Student: How does a binder grip a patch where aromatic rings sit among charged side chains, mostly on loops? Covering a ring sheds water favorably, but burying a charge without a partner is costly. That is the problem at this site on a metal-binding protein from Streptomyces.

The target is: MSGCSDGGGGTSTAPPASPSTPAAGGPRIIIKDFKFVPASLLGVRPGAKVTVVNMDSVPHTVTATGSGSFDTGNIEPGKTATFVAPSKAGSYPYDCDIHEYMEGTLTVG

The starting 94-residue minibinder is: DDAEIEREAERRARAMLDREDFDGAFELYSEVDRRHPQLGAMRKLFKLAVKHVIDNAPEEKKSKIGLLADEAAKAGSYEEAFRLFVAAYQRLIQ

Folding the sequences together gives this model.
């Protein structure tokens, strides 16, 4: 057990599998009560990794419905997924592919 | 032209849903669906109605209403899904 890890500099890509790790302030969409929170996620940088947390008891997706191409696929109850925001600035509508009445918008730029 | 018909129907349906006239919204969209079956009008009605009801519900009821919609969506058609959802919602709020 080398708890005192020195700065190796080459190991920046080994995040824990715990949900608490993605709480580091990146862009985030919460799914709760059959809604996306926030309904309009603003200020997302081109190509940023967006974290989606499903707090509902049924599966949901984040699936682009306009010019975007992102799709998380099914996010099981209590699970987290990520997708990459579009590289072009703009407003990108999305829904849940299972529950098409759940709508949100991602604004890049 | 089809886009104009749909936008007009949606404006009218929103007004009906604002006053809980589910039957009126159903009648309106049934006519659109009959005249323009390729537009998926009944699917759009179901979407619109569920979103409207969830958005306007008390916070503590939103999750239960969502589950009612999820169950209704398993019906064999959006017409039946809408009817099942509205009936279940109306029982919930009694």
């Amino acid at each position: 057990m080398s708890g005192c890890s020195d700065g190796g500099g080459g190991t920046s890509t080994a995040p824990p599998a715990s949900p608490s790790t993605p709480a580091a302030g990146g862009p985030r969409i919460i799914i709760k009560d059959f809604k996306f929170v926030p309904a309009s996620l603003l200020g997302v940088r081109p190509g940023a990794k967006v974290t989606v947390v499903n707090m509902d008891s049924v599966p949901h997706t984040v699936t682009a419905t306009g010019s975007g191409s992102f799709d998380t696929g099914n996010i099981e109850p209590g699970k987290t997924a990520t997708f990459v925001a579009p590289s072009k600035a703009g407003s990108y509508p999305y829904d849940c592919d299972i529950h098409e009445y759940m709508e949100g918008t991602l604004t890049v730029g | 032209d089809d886009a104009e018909i749909e936008r007009e129907a949606e404006r009218r349906a929103r007004a009906m849903l604002d006053r809980e006239d589910f039957d009126g919204a159903f009648e309106l969209y049934s006519e659109v669906d009959r005249r323009h079956p390729q537009l998926g009008a009944m699917r759009k009605l179901f979407k619109l109605a569920v979103k409207h009801v969830i958005d306007n519900a008390p916070e503590e009821k939103k999750s239960k209403i969502g589950l009612l919609a999820d169950e209704a969506a398993k019906a064999g058609s959006y017409e039946e899904a809408f009817r099942l959802f509205v009936a279940a919602y109306q029982r919930l709020i009694q």

Tutor: Every structure and binding verdict here is a prediction from a modelled interface, not a measurement. On binder helix 3, Phe46, Lys47 and Val50 lie against target Tyr101, and Ile54 against target Lys35. Binder Arg43, Lys47 and Asp55 form salt bridges with target Glu100, Glu103 and Lys35, respectively. Helix 4 meets target Asp33, Phe34, His99 and Tyr101. We call the best design so far the reference.

Student: Is V50I, D55E, L67V and A69F an upgrade? Binder Val50 and Ala69 touch target Tyr101, Asp55 pairs with target Lys35, and Leu67 rests on target Phe34.

Tutor: No, a large predicted downgrade, with no reliable binding arrangement. Replacing alanine's methyl with a ring may crowd target Tyr101, but four simultaneous swaps leave the cause open.

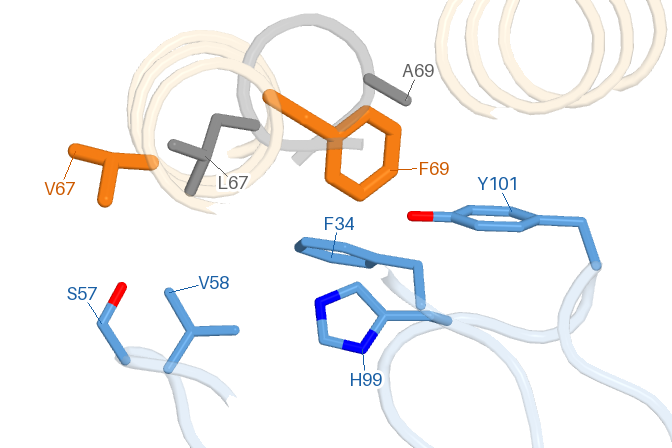
A69F and L67V near target Phe34, His99 and Tyr101, with old side chains gray, new ones orange and target residues blue. Here and below, any dashes link polar atoms that lie close in one sampled model; the text counts only contacts that most of the models share.

Student: What is the expected outcome of D55E with K62A? Binder Asp55 bridges to target Lys35, and Lys62 leans on target Asp33.

Tutor: Likely improved, so this becomes the reference. Ala62 still touches target Asp33, while Glu55 has no lasting contact. Binder Ile54 gains target Tyr101, and Asp70 keeps only its hydrogen bond to target His99. A smaller residue at 62 may let the helices settle differently, though neither swap is isolated.

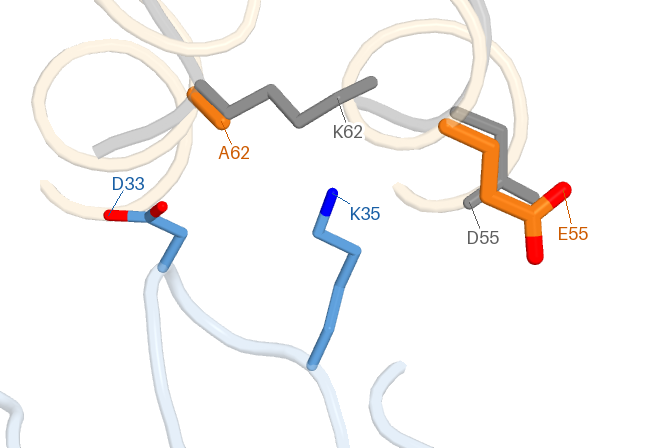
K62A and D55E beside target Asp33 and Lys35.

Student: Would D33N, E55D, E60S and A62I improve our hit? The binder's own Asp33, Glu55 and Glu60 have no regular partner across the interface; Ala62 meets target Asp33.

Tutor: No, a large computed setback. Ile62 keeps that contact and Asp55 grazes target Lys35, but binder Leu67 loses target Phe34. The branched isoleucine might displace helix 4, although the other swaps could contribute.

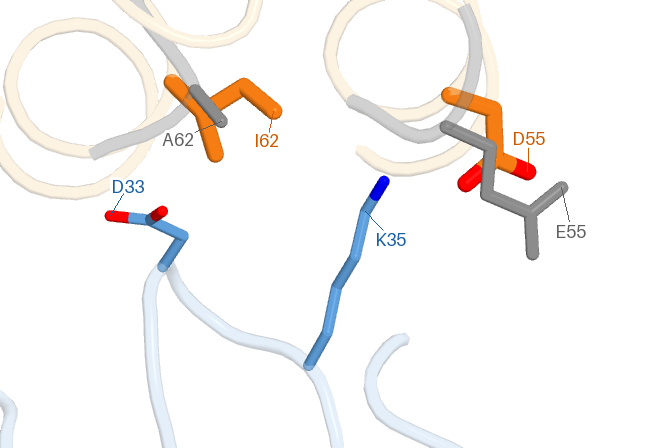
A62I and E55D beside target Asp33 and Lys35.

Student: Should V50I alone be considered a downgrade? Binder Val50 sits against target Tyr101.

Tutor: No, a predicted upgrade, and we carry it forward. Ile50 stays on the ring, where its extra carbon probably fills space better. The gain comes despite binder Lys47 losing its salt bridge to target Glu103.

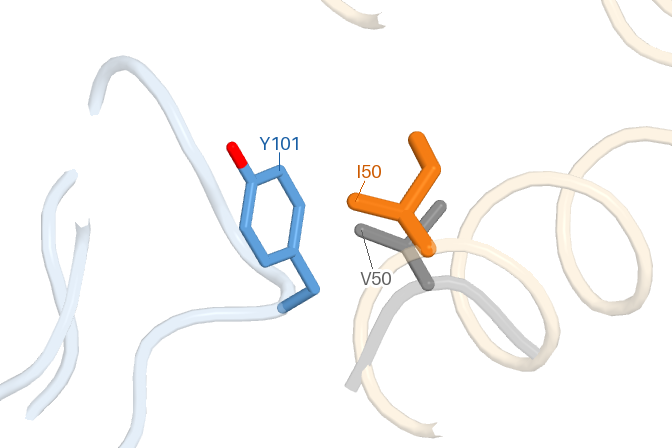
V50I beside target Tyr101.

Student: Is V53L an upgrade? Binder Val53, on helix 3, makes no consistent target contact.

Tutor: No, more of a sidegrade in the predictions, so the reference stands. Leu53 also stays clear of the target. Binder Ile54 picks up target Phe34, apparently without much benefit.

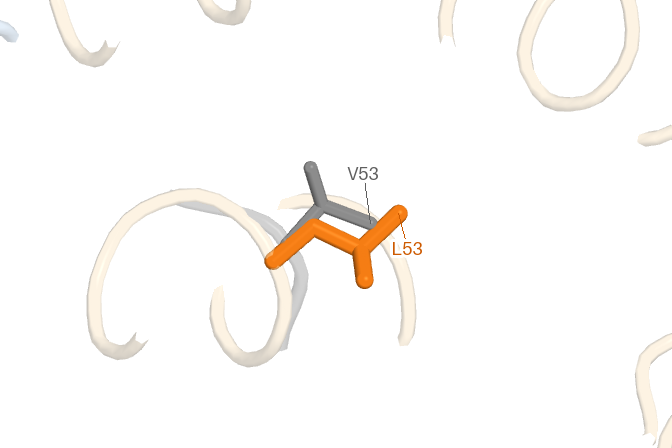
V53L, with no target residue near enough to draw.

Student: What should we expect from E71A? Binder Glu71, on helix 4, has no stable target partner.

Tutor: Likely much impaired relative to the reference. Ala71 has no partner either, and binder Lys47 regains its bridge to target Glu103. The contacts do not explain this loss.

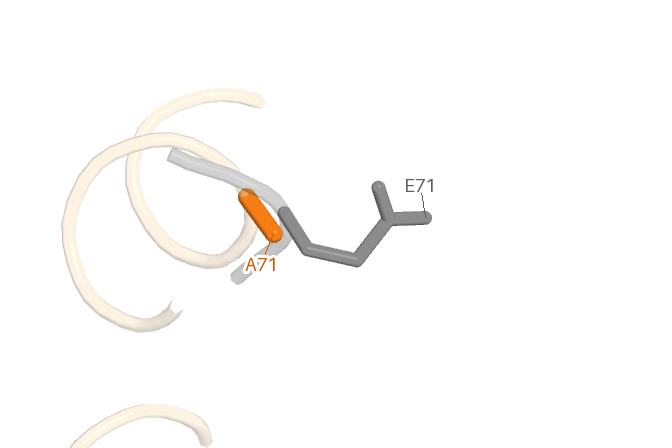
E71A, with no target residue in drawing range.

Student: Would I54V with D70L improve our hit? Binder Ile54 touches target Lys35 and Tyr101, and Asp70 hydrogen-bonds to target His99.

Tutor: No, a severe predicted setback, and the mutant cannot be placed with confidence. Valine has less reach, and leucine's side chain cannot hydrogen-bond to histidine. Either or both could be responsible.

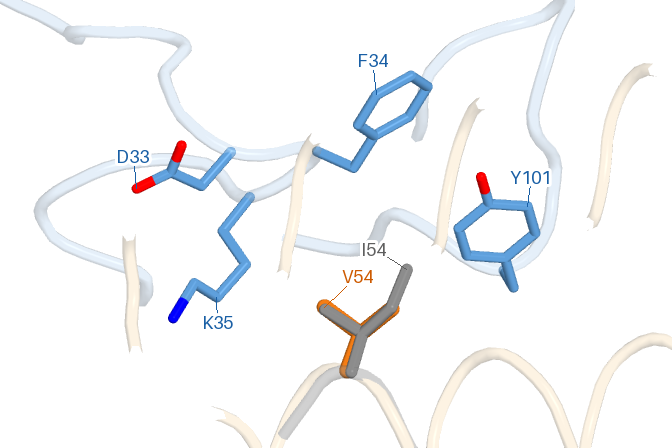
I54V laid onto the earlier design's pose, near target Asp33, Phe34, Lys35 and Tyr101.

Student: Is the mutant with H36Y, E55D, Y78L and E79R a downgrade? Binder His36 is in a loop, Glu55 on helix 3, and Tyr78 and Glu79 on helix 5; none steadily touches the target.

Tutor: No, a computed upgrade, and the new reference. Asp55 brushes target Lys35, while the other three still lack contacts. That explains little; an indirect effect on the binder's fold is possible, but no single swap earns the credit.

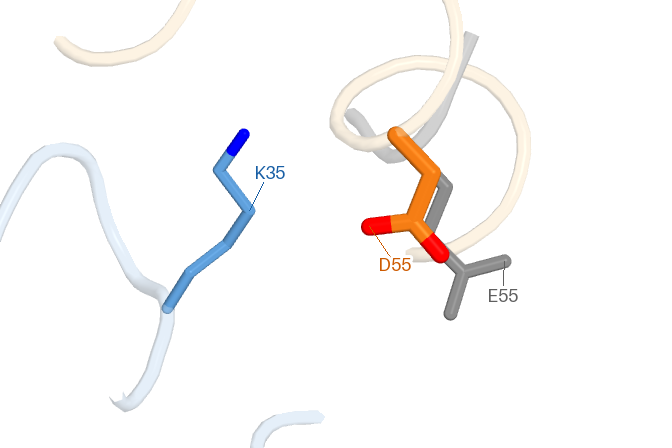
E55D beside target Lys35.

Student: Is I50K an upgrade? Binder Ile50 lies against target Tyr101.

Tutor: No, a large predicted downgrade, leaving no dependable pose. Both valine and isoleucine offer the ring a compact nonpolar surface, whereas lysine probably brings a charge into a spot with too little water to stabilize it.

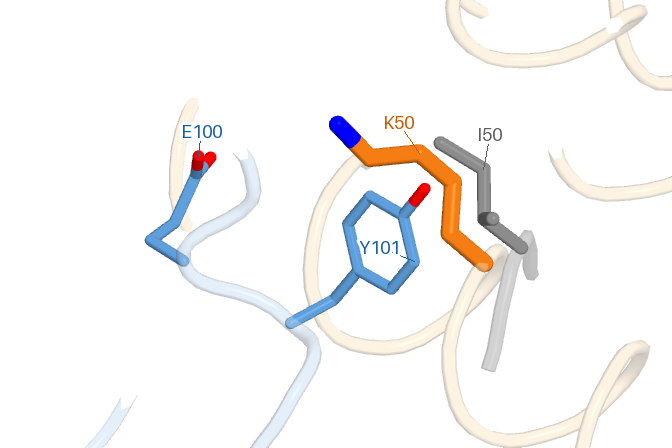
I50K near target Glu100 and Tyr101.

Student: What is expected for K47D with A62R? Binder Lys47 now lies along target Glu100 and salt-bridges to it; Ala62 touches target Asp33.

Tutor: Likely comparable to the reference, which stays. Asp47 touches target Tyr101 but sits near the like charge of target Glu100, which loses its bridge to binder Arg43. Arg62 keeps target Asp33, and binder Asp55 gains a bridge to target Lys35. Gains and losses may cancel, or these charge pairs may matter little.

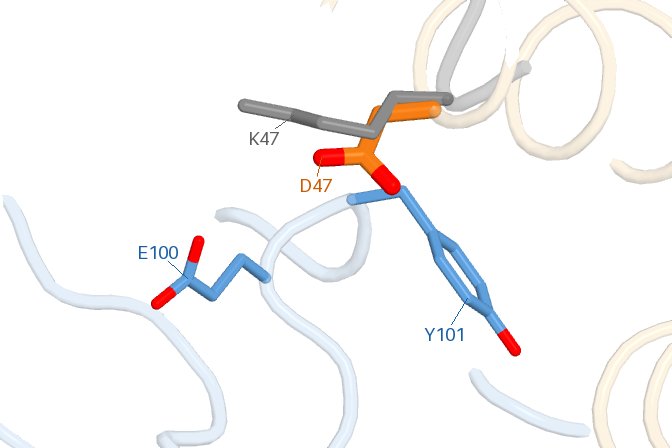
K47D near target Glu100 and Tyr101.

Student: Would Y36H, I50V, A62R and R79E improve our hit? Binder Ile50 meets target Tyr101 and Ala62 target Asp33, while Tyr36 and Arg79 lack steady contacts.

Tutor: No, a predicted setback. Val50 and Arg62 keep those partners, and binder Asp55 and Glu59 gain salt bridges to target Lys35 and Lys32. Added bridges thus guarantee nothing. The loss fits isoleucine's earlier advantage over valine, though the reversions at 36 and 79 may also count.

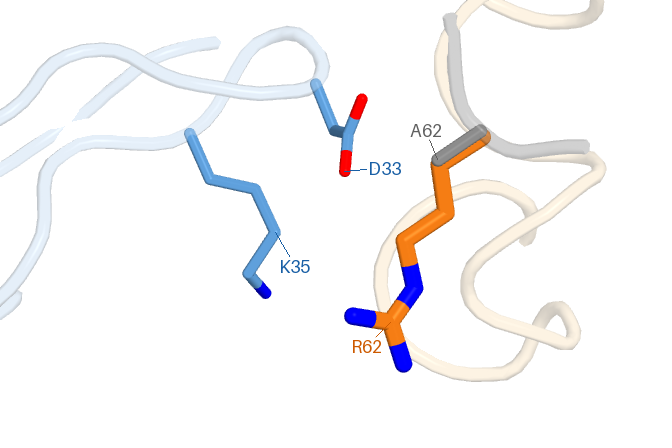
A62R near target Asp33 and Lys35.

Student: Should K47W, I54L, S63F and L67I count as a downgrade? Binder Lys47 pairs with target Glu100, Ile54 touches target Lys35 and Tyr101, Ser63 skims target Asp33 and Phe34, and Leu67 rests on that Phe34.

Tutor: Yes, a modelled downgrade. Trp47 meets target Glu100 and Tyr101, and Leu54 keeps that tyrosine while making a backbone hydrogen bond with target Lys35. Phe63 covers target Asp33, Phe34 and Asp56, and Ile67 retains its partner. Perhaps the large rings deprive the acids of water, or the reshaped side chains fit less well.

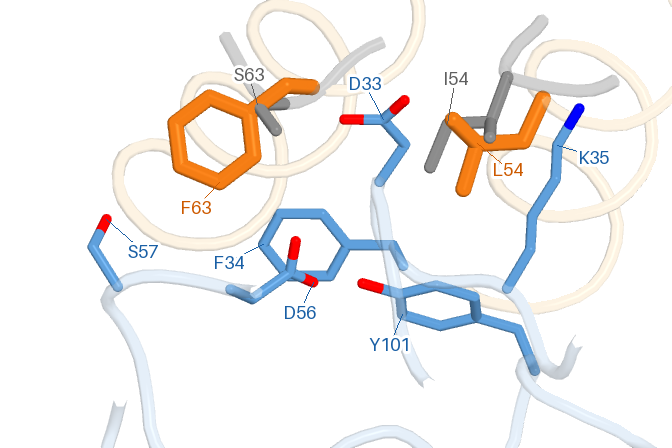
I54L and S63F near target Asp33, Phe34, Lys35, Asp56 and Tyr101.

Student: Is V32I an upgrade? Binder Val32, on helix 2, has no sustained target contact.

Tutor: No, a predicted sidegrade, and it is not kept. Ile32 makes none either, so this conservative swap probably leaves the interface alone.

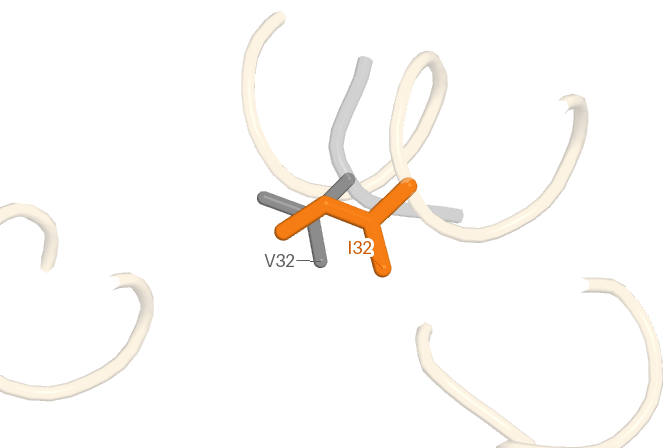
V32I, with no target residue close enough to show.

Student: What is the expected result of R43Q? Binder Arg43 forms a salt bridge with target Glu100.

Tutor: Likely comparable, so the reference keeps arginine. Gln43 only grazes target Glu100, suggesting the bridge adds little, as is common when water competes for both charges.

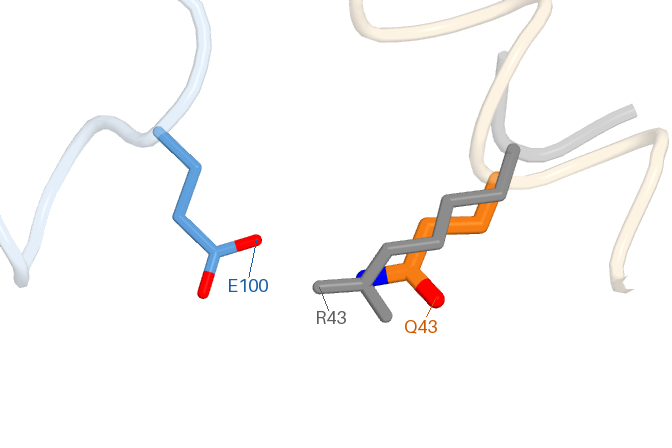
R43Q beside target Glu100.

Student: Would R43L, E59V, L67V and D70N improve our hit? Binder Arg43 pairs with target Glu100, Glu59 brushes target Asp33, Leu67 touches target Phe34, and Asp70 hydrogen-bonds to target His99.

Tutor: No, a major computed setback, with no trustworthy pose. Since losing the Arg43 bridge alone is tolerated, suspicion falls on the shorter Val67 and uncharged Asn70, but neither is tested separately.

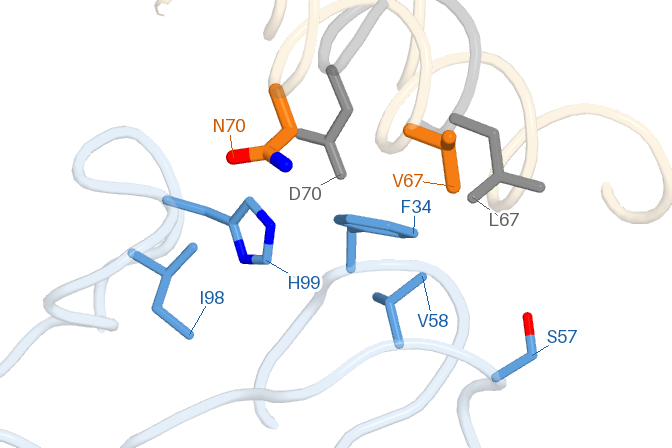
D70N and L67V near target Phe34, Val58 and His99.

Student: Should I54V with L67A be considered a downgrade? Binder Ile54 contacts target Lys35 and Tyr101, and Leu67 contacts target Phe34.

Tutor: Yes, a large predicted downgrade, and no convincing complex emerges. Trimming both side chains probably removes nonpolar cover from both rings, though their shares cannot be separated.

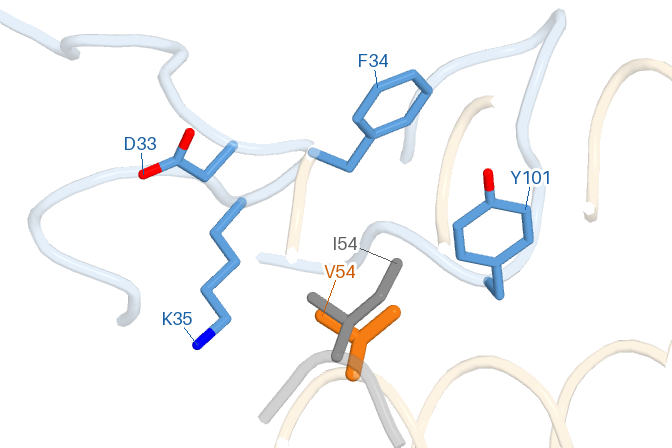
I54V near target Asp33, Phe34, Lys35 and Tyr101.

Student: Which design comes out best overall?

Tutor: The reference carrying H36Y, V50I, K62A, Y78L and E79R, with position 55 back at aspartate. It is predicted to bind far better than the start, with a confidently modelled interface.

Its sequence is: DDAEIEREAERRARAMLDREDFDGAFELYSEVDRRYPQLGAMRKLFKLAIKHVIDNAPEEKASKIGLLADEAAKAGSLREAFRLFVAAYQRLIQ

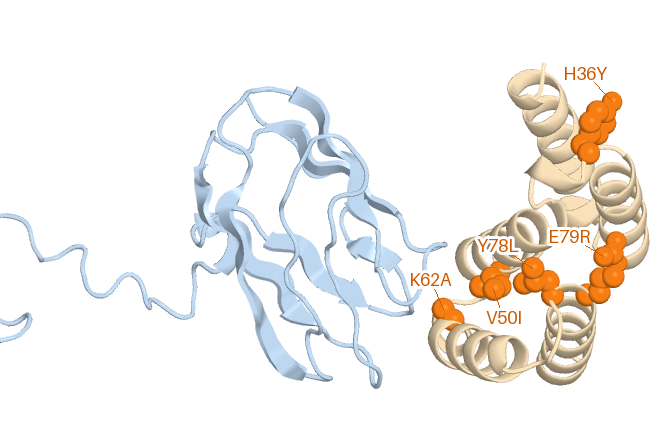
The final complex, with the target pale blue, the binder pale orange and side chains that differ from the start as orange spheres.

Student: So what does this target want from a binder?

Tutor: The predictions favor medium-sized aliphatic side chains against its rings: binder Ile50 on target Tyr101, Ile54 across target Tyr101 and Lys35, and Leu67 on target Phe34. They also favor keeping binder Asp70 as a hydrogen-bond partner for target His99. Single swaps support position 50, while the case for the others rests on combined swaps.

Alanine suffices at binder position 62, facing target Asp33, though arginine appears tolerable. Binder Arg43 and Lys47 complement target Glu100, but their salt bridges seem negotiable. The predictions argue against lysine at 50 and against replacing binder Glu71 with alanine. More tentatively, they discourage shortening 54 and 67 or adding bulky rings at 47, 63 and 69.